Scientist: The target is a polymerase beta nucleotidyltransferase domain-containing protein from Desulfuromonadia: MIDISPKHLEEVRKILRQQLPHALIWAFGSRVTAKASEGSDLDLVVHSPDDEALPLGRAREAFRDSNLPFTVELLDWATIPEHFRHEILKNYVVIFPSEIPENLAG

The starting antibody Fv, with heavy (HC) and light (LC) chains each numbered sequentially, is: VH: EVQLVESGGGLVQPGGSLRLSCAASGFTFGSKSIHWVRQAPGKGLEWVASINRGTGKTYYADSVKGRFTISADTSKNTAYLQMNSLRAEDTAVYYCARTPPVSSNDPIAGFAYWGQGTLVTVSS VL: DIQMTQSPSSLSASVGDRVTITCRASQSINYWLAWYQQKPGKAPKLLIYSGSSLQSGVPSRFSGSRSGTDFTLTISSLQPEDFATYYCQQIDPVTSLRTFGQGTKVEIK

The two are predicted to dock like this:
Amino acid sequence: MIDISPKHLEEVRKILRQQLPHALIWAFGSRVTAKASEGSDLDLVVHSPDDEALPLGRAREAFRDSNLPFTVELLDWATIPEHFRHEILKNYVVIFPSEIPENLAG
Amino acid sequence: EVQLVESGGGLVQPGGSLRLSCAASGFTFGSKSIHWVRQAPGKGLEWVASINRGTGKTYYADSVKGRFTISADTSKNTAYLQMNSLRAEDTAVYYCARTPPVSSNDPIAGFAYWGQGTLVTVSS
Amino acid sequence: DIQMTQSPSSLSASVGDRVTITCRASQSINYWLAWYQQKPGKAPKLLIYSGSSLQSGVPSRFSGSRSGTDFTLTISSLQPEDFATYYCQQIDPVTSLRTFGQGTKVEIK
Repeated sequence: MIDISPKHLEEVRKILRQQLPHALIWAFGSRVTAKASEGSDLDLVVHSPDDEALPLGRAREAFRDSNLPFTVELLDWATIPEHFRHEILKNYVVIFPSEIPENLAG
Repeated sequence: EVQLVESGGGLVQPGGSLRLSCAASGFTFGSKSIHWVRQAPGKGLEWVASINRGTGKTYYADSVKGRFTISADTSKNTAYLQMNSLRAEDTAVYYCARTPPVSSNDPIAGFAYWGQGTLVTVSS
Repeated sequence: DIQMTQSPSSLSASVGDRVTITCRASQSINYWLAWYQQKPGKAPKLLIYSGSSLQSGVPSRFSGSRSGTDFTLTISSLQPEDFATYYCQQIDPVTSLRTFGQGTKVEIK
């Protein structure tokens, strides 16, 4: 579904848990459309309720300080243009929160 | 301490108009969305409208779209709900509500703060 | 348009019982869900936000979970102060529209 290793995905999710524990976050772009190279950015968009703009500086800094082998680009859904929102809606993956299983059977 | 106080409720005839106010105190008002939720007597909760005070964007339930207008005055820490073309089914207690203030990088979607409600009765 | 189906509409339980309330969304799992408690004559009180996160000051006997489009509120050991009506609320992250479930009344047996 998303073109990054399980190890790197867990590191991304760890940083998100520390910085944005209650956010809804989608991946989009080449890592989702099967068009990524090893050095491609990981493009993430962060949702806020009611289109409230978010101060993402600390989260961005945490990703810059990480040992991930690619750049993580954090976008704020509230501030991106409508046409870009429509493009993201064509192909995205929910990466955060991780699913919290109560019953995985079925 | 955060407080929300609704006012402006009362009795109004069908087709009439009424304006509700939500006054906020106890923290900086200037960054968070304000919401109206109503509850008809003996019924459940119904979200009515929201405004993002930073962008001016407004959101409405289908049941009120075109008849109700939400607005805000950031200089007075007050939001308003203008209700026009009122119907009997608009009879309810109207609450204003808010998510927590923006004091962190982390969005919280739930309404942590509620007023006491103001009653609107639409009856001939 | 997302509809929330909350079940059961009411239930009777005794102090100490484990109580489970479910909300099912009609569509997509890509949205927030909150749980509220309301006592007669009072405004609702937030219990759970973002599906499973416990609001400050809410007792740990309350928990929320999600499986697909099914969201569950659990009270692990019902206390006398927990007899109330409970509502879920979905918040669509794309549209910012909100919908409440119809409520579940928890009554003393």

All structures and binding effects here are computed, not measured.

What does LC S53->T in CDR-L2 do?

Colleague: It is predicted to be neutral. Serine hydrogen-bonds to target H22, whereas threonine rests against it, perhaps an even trade. The starting design remains the running best.

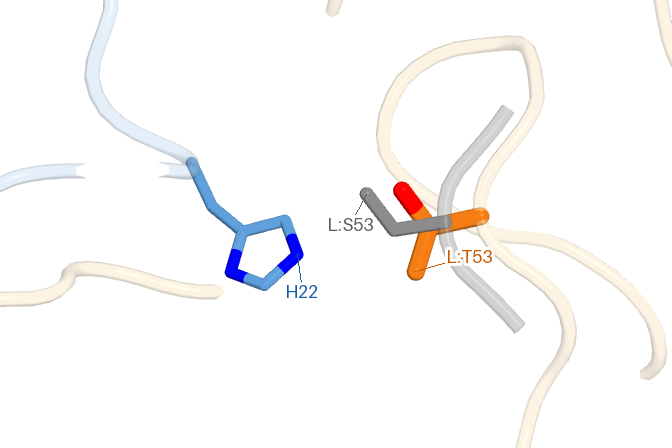
LC S53->T beside target H22, with the old side chain gray, the new one orange and the target blue. Each close-up shows one of several predicted models, with close polar atoms joined by dashes; the description keeps to bonds found in a majority of the models.

Scientist: And LC S96->P in CDR-L3?

Colleague: This replacement is predicted to be severely deleterious. Serine hydrogen-bonds to the backbone of target D50, while the variant cannot be placed reliably. Proline lacks the hydroxyl and restricts the backbone, so it may distort the loop.

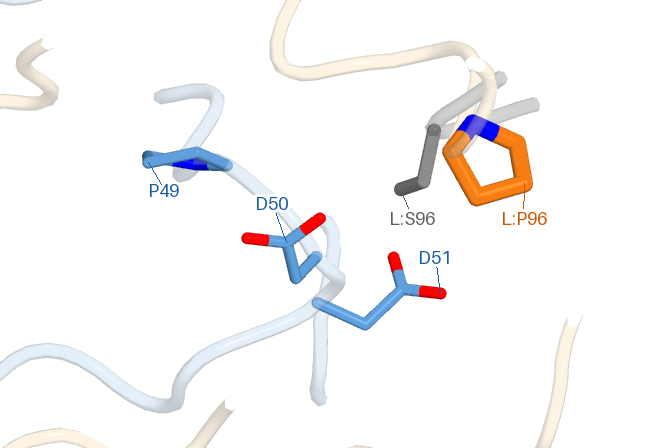
LC S96->P overlaid on the earlier pose, with target P49, D50 and D51.

Scientist: What about HC S33->Y in CDR-H1?

Colleague: The modelled interaction gets much weaker. Serine sits against target D50 and hydrogen-bonds to target E52 through both backbone and side chain. The variant's pose is uncertain, but a ring probably cannot fit such close quarters.

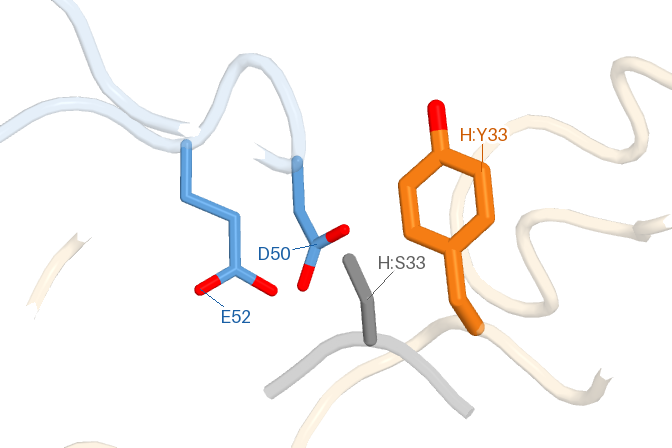
HC S33->Y with target D50 and E52.

Scientist: How does LC R98->L in CDR-L3 fare?

Colleague: It is predicted to impair binding greatly. Arginine forms a salt bridge with target D50, and with leucine no dependable pose emerges. That carboxylate likely needs a positive partner.

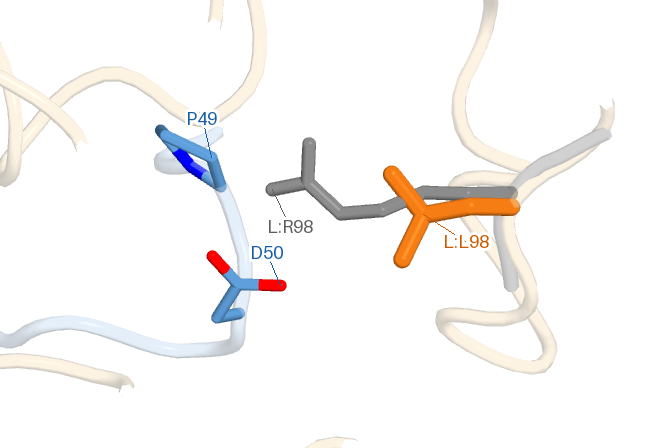
LC R98->L overlaid on the earlier pose, with target P49 and D50.

Scientist: What happens with HC T99->R in CDR-H3?

Colleague: It is predicted to improve binding and becomes the running best. Threonine has no lasting target contact, but arginine reaches target P49 and forms salt bridges with target D50 and E52. Matching this acidic loop's charge plausibly outweighs losses elsewhere, including the hydrogen bond from LC S96 to the backbone of target D50.

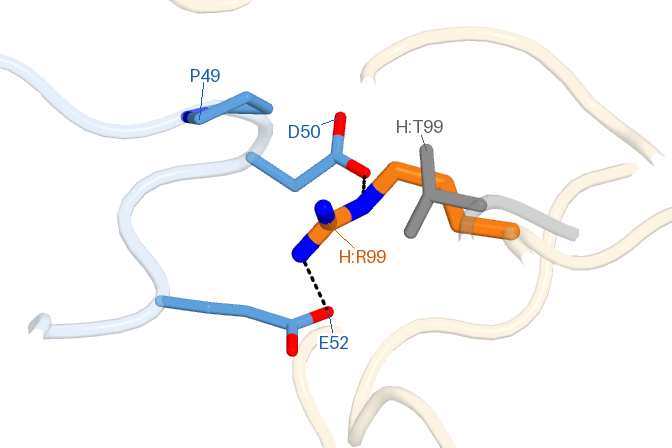
HC T99->R with target P49, D50 and E52.

Scientist: On that background, what does LC N30->Y in CDR-L1 do?

Colleague: The modelled interaction gets stronger, so the running best now carries both replacements. Asparagine makes no consistent contact, whereas tyrosine lies against target L24, P97 and E99. Its broad ring may help by covering a partly nonpolar patch. The pose also shifts, bringing HC V102 against target E52 and breaking the hydrogen bond between LC S53 and target H22.

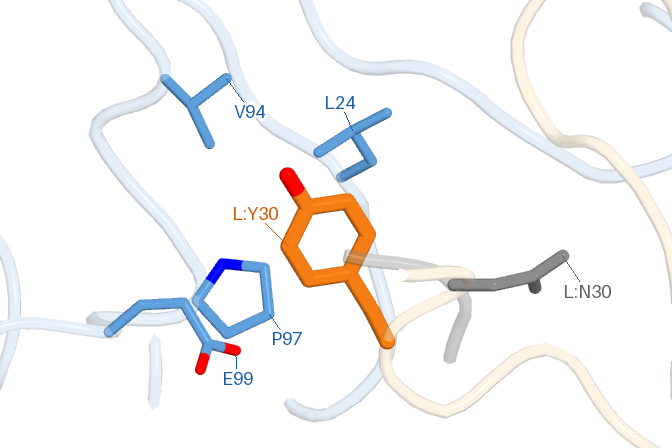
LC N30->Y with target L24, V94, P97 and E99, the old binder overlaid on the new pose.

Scientist: What about LC S96->E?

Colleague: That is predicted to be harmful. Serine now only grazes target D50 and D51. Glutamate contacts target P49 and D50 and hydrogen-bonds to the latter's backbone, but brings negative charge close to both aspartates. Repulsion probably outweighs the added contact.

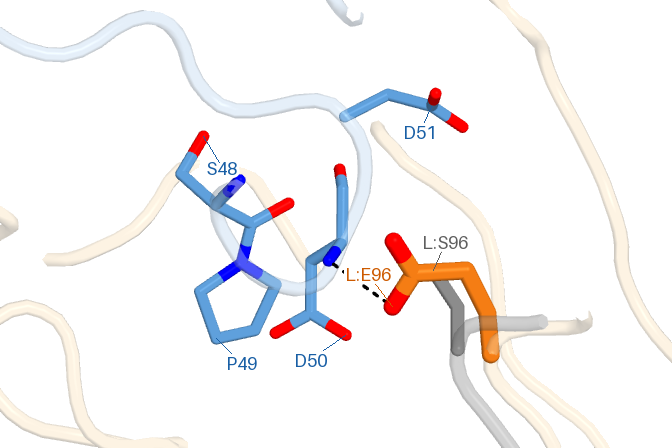
LC S96->E with target S48, P49, D50 and D51.

Scientist: And LC S96->N?

Colleague: This variant is predicted to be harmless, though it is not kept. Asparagine goes beyond serine's light touch, hydrogen-bonding to target D51 and the backbone of target D50, while LC V94 loses contact with target W26. Tolerance of an uncharged amide supports the idea that glutamate's problem is charge.

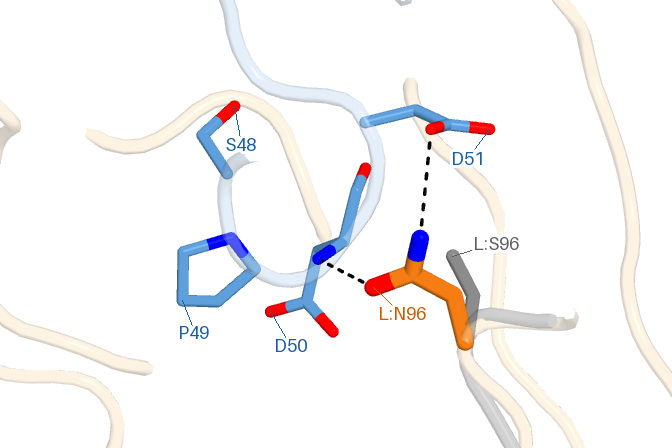
LC S96->N with target S48, P49, D50 and D51.

Scientist: What does LC D92->N in CDR-L3 change?

Colleague: The modelled interaction stays about as strong. Neither residue engages the target steadily, which may be why removing this charge matters little, despite some contact changes elsewhere.

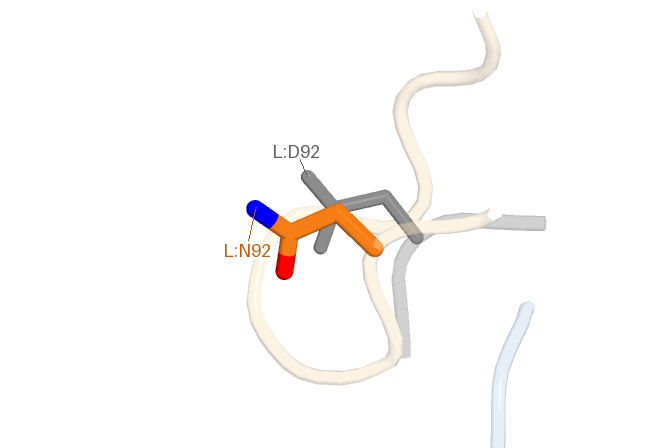
LC D92->N, with no target residue near enough to show.

Scientist: How about HC K57->R in CDR-H2?

Colleague: The prediction is neutral. Lysine forms a salt bridge with target E82, and arginine bridges to target D51 as well. Both sit near the positive target R85, and HC V102 loses contact with target E52. An extra salt bridge need not bring a net gain.

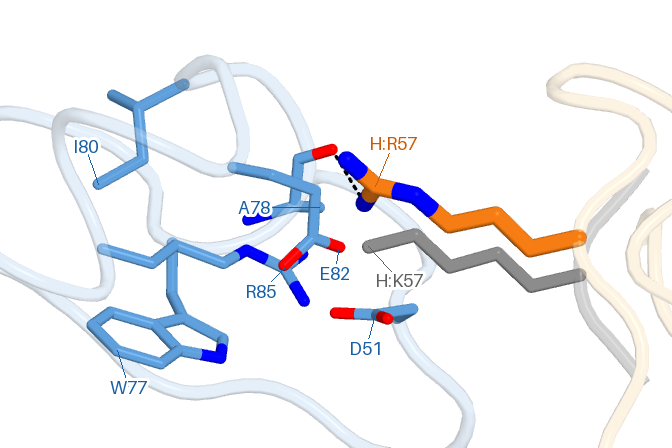
HC K57->R with target residues including D51, E82 and R85.

Scientist: And LC S53->A?

Colleague: It is predicted to be harmless. In the running best, serine only brushes target H22, and alanine does the same. Together with the threonine variant, this suggests the hydroxyl contributes little.

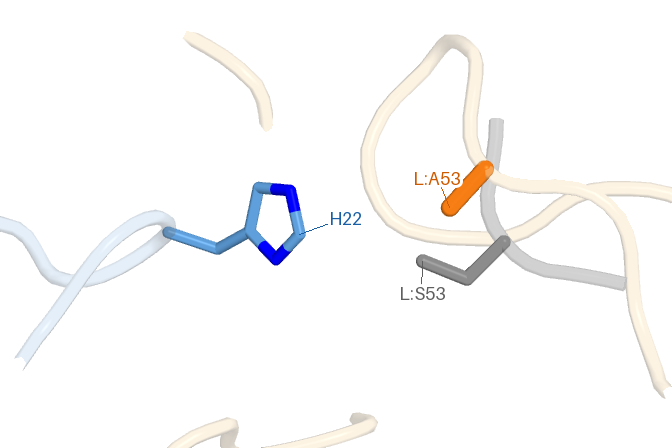
LC S53->A beside target H22.

Scientist: What comes of HC N105->D in CDR-H3?

Colleague: Predicted binding is essentially unchanged. Asparagine hydrogen-bonds to the backbone of target Q19 and leans on target L20, while aspartate merely skims target P21 and H22. Other hydrogen bonds to target H22 disappear as HC S104 meets target P55, so this region seems able to rearrange at little cost.

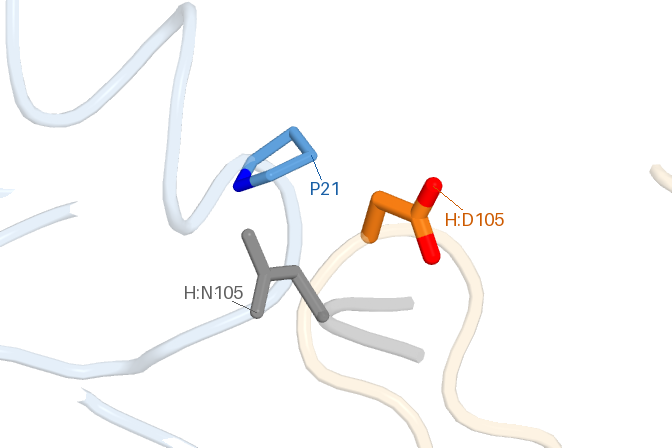
HC N105->D with target P21, the old binder overlaid on the new pose.

Scientist: What about HC N52->Y in CDR-H2?

Colleague: This is predicted to be highly deleterious. Asparagine hydrogen-bonds to the backbone of target D50 and D51. Tyrosine lies across target D50, D51 and E52 without those bonds, and HC S33 and HC R99 also lose hydrogen bonding to this loop. The ring seems to disrupt a closely fitted polar network.

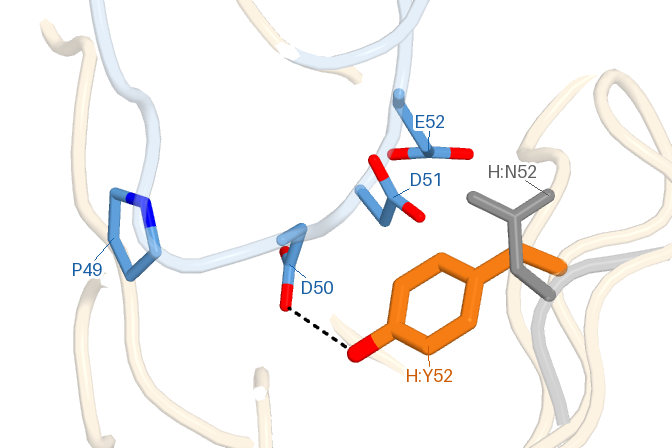
HC N52->Y with target P49, D50, D51 and E52.

Scientist: How does HC S31->K in CDR-H1 fare?

Colleague: The modelled interaction gets weaker. Serine lightly touches target E52, but lysine finds no stable partner. Target E52 also loses its hydrogen bond with the HC K32 backbone and its contact with HC V102, which may explain the decline. Positive charge apparently needs the right placement.

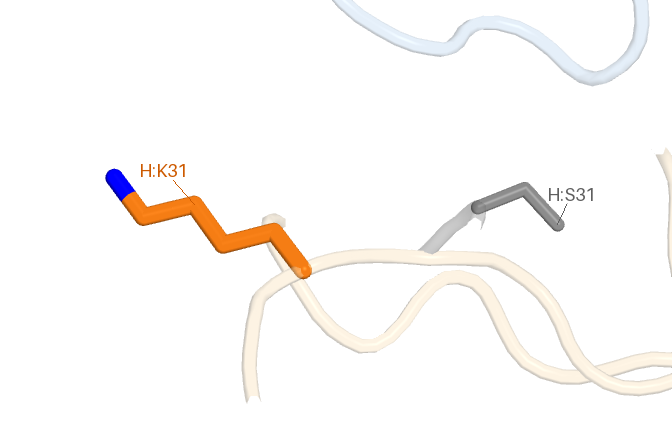
HC S31->K, the old binder overlaid on the new pose, with no target residue near enough to show.

Scientist: And LC P93->S in CDR-L3?

Colleague: It is predicted to be neutral, leaving the running best unchanged. Proline rests on target L24, whereas serine meets target H47 and P49, apparently a comparable arrangement.

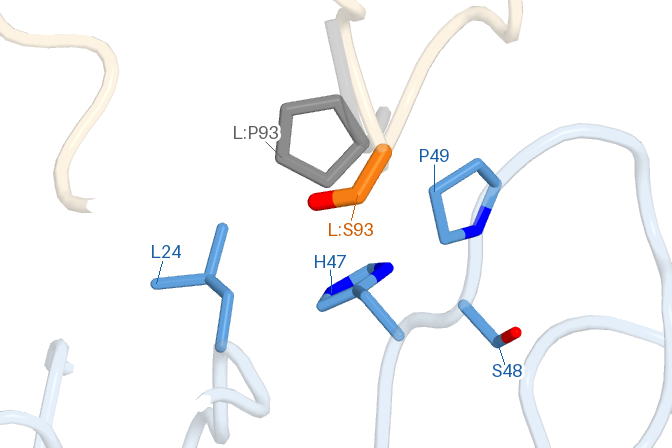
LC P93->S with target L24, H47, S48 and P49.

Scientist: What does LC W32->F in CDR-L1 do?

Colleague: It is predicted to be beneficial and joins the running best. Tryptophan hydrogen-bonds to the backbone of target H22 and contacts target A23, H47, S48 and P49. Phenylalanine sits against target A23 and L24. HC P107 gains contact with target H22 and A23, while HC N105 and HC D106 lose contacts. The smaller ring may let the surfaces settle together better, but the contacts alone do not explain the gain.

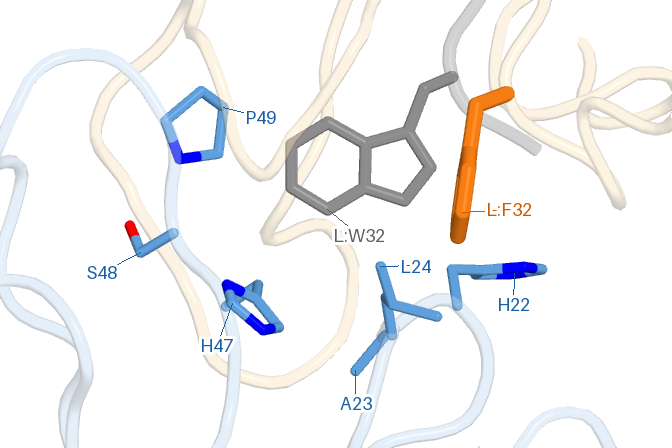
LC W32->F with target H22, A23, L24, H47, S48 and P49.

Scientist: Which design is best overall?

Colleague: The one combining HC T99->R, LC N30->Y and LC W32->F, which is predicted to bind far better than the start.

Its sequence is: VH: EVQLVESGGGLVQPGGSLRLSCAASGFTFGSKSIHWVRQAPGKGLEWVASINRGTGKTYYADSVKGRFTISADTSKNTAYLQMNSLRAEDTAVYYCARRPPVSSNDPIAGFAYWGQGTLVTVSS VL: DIQMTQSPSSLSASVGDRVTITCRASQSIYYFLAWYQQKPGKAPKLLIYSGSSLQSGVPSRFSGSRSGTDFTLTISSLQPEDFATYYCQQIDPVTSLRTFGQGTKVEIK

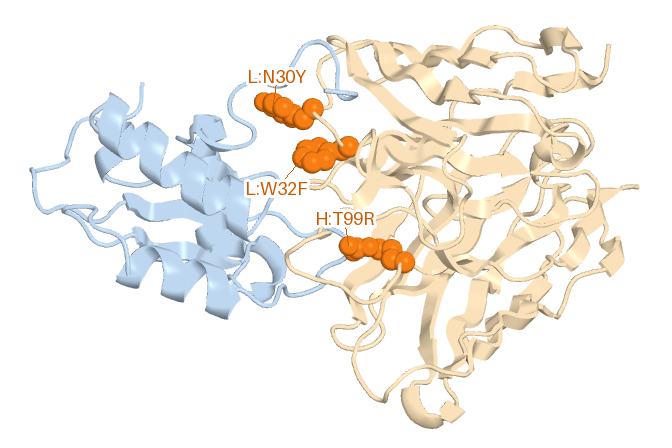
The whole final complex, with the target pale blue, the binder pale orange and the replaced side chains as orange spheres.

Scientist: What does this target want from a binder?

Colleague: The predictions favor a precise polar fit around the target's acidic loop, D50 to E52. Arginines at HC 99 and LC 98 pair with target D50, while a small serine at HC 33 and an asparagine at HC 52 supply hydrogen bonds. HC H35 and HC Y59 also hydrogen-bond to this loop, though no variant tests them. On the more nonpolar surface around target A23, L24 and P97, the predictions favor aromatic rings: tyrosine at LC 30, and phenylalanine over tryptophan at LC 32.

They disfavor bulky tyrosine at HC 33 or HC 52, leucine at LC 98, lysine at HC 31, and proline or negative charge at LC 96, where a small, uncharged polar residue fits. Added charge or bulk is expected to help where it finds a complementary partner and leaves the core hydrogen bonds around the acidic loop intact.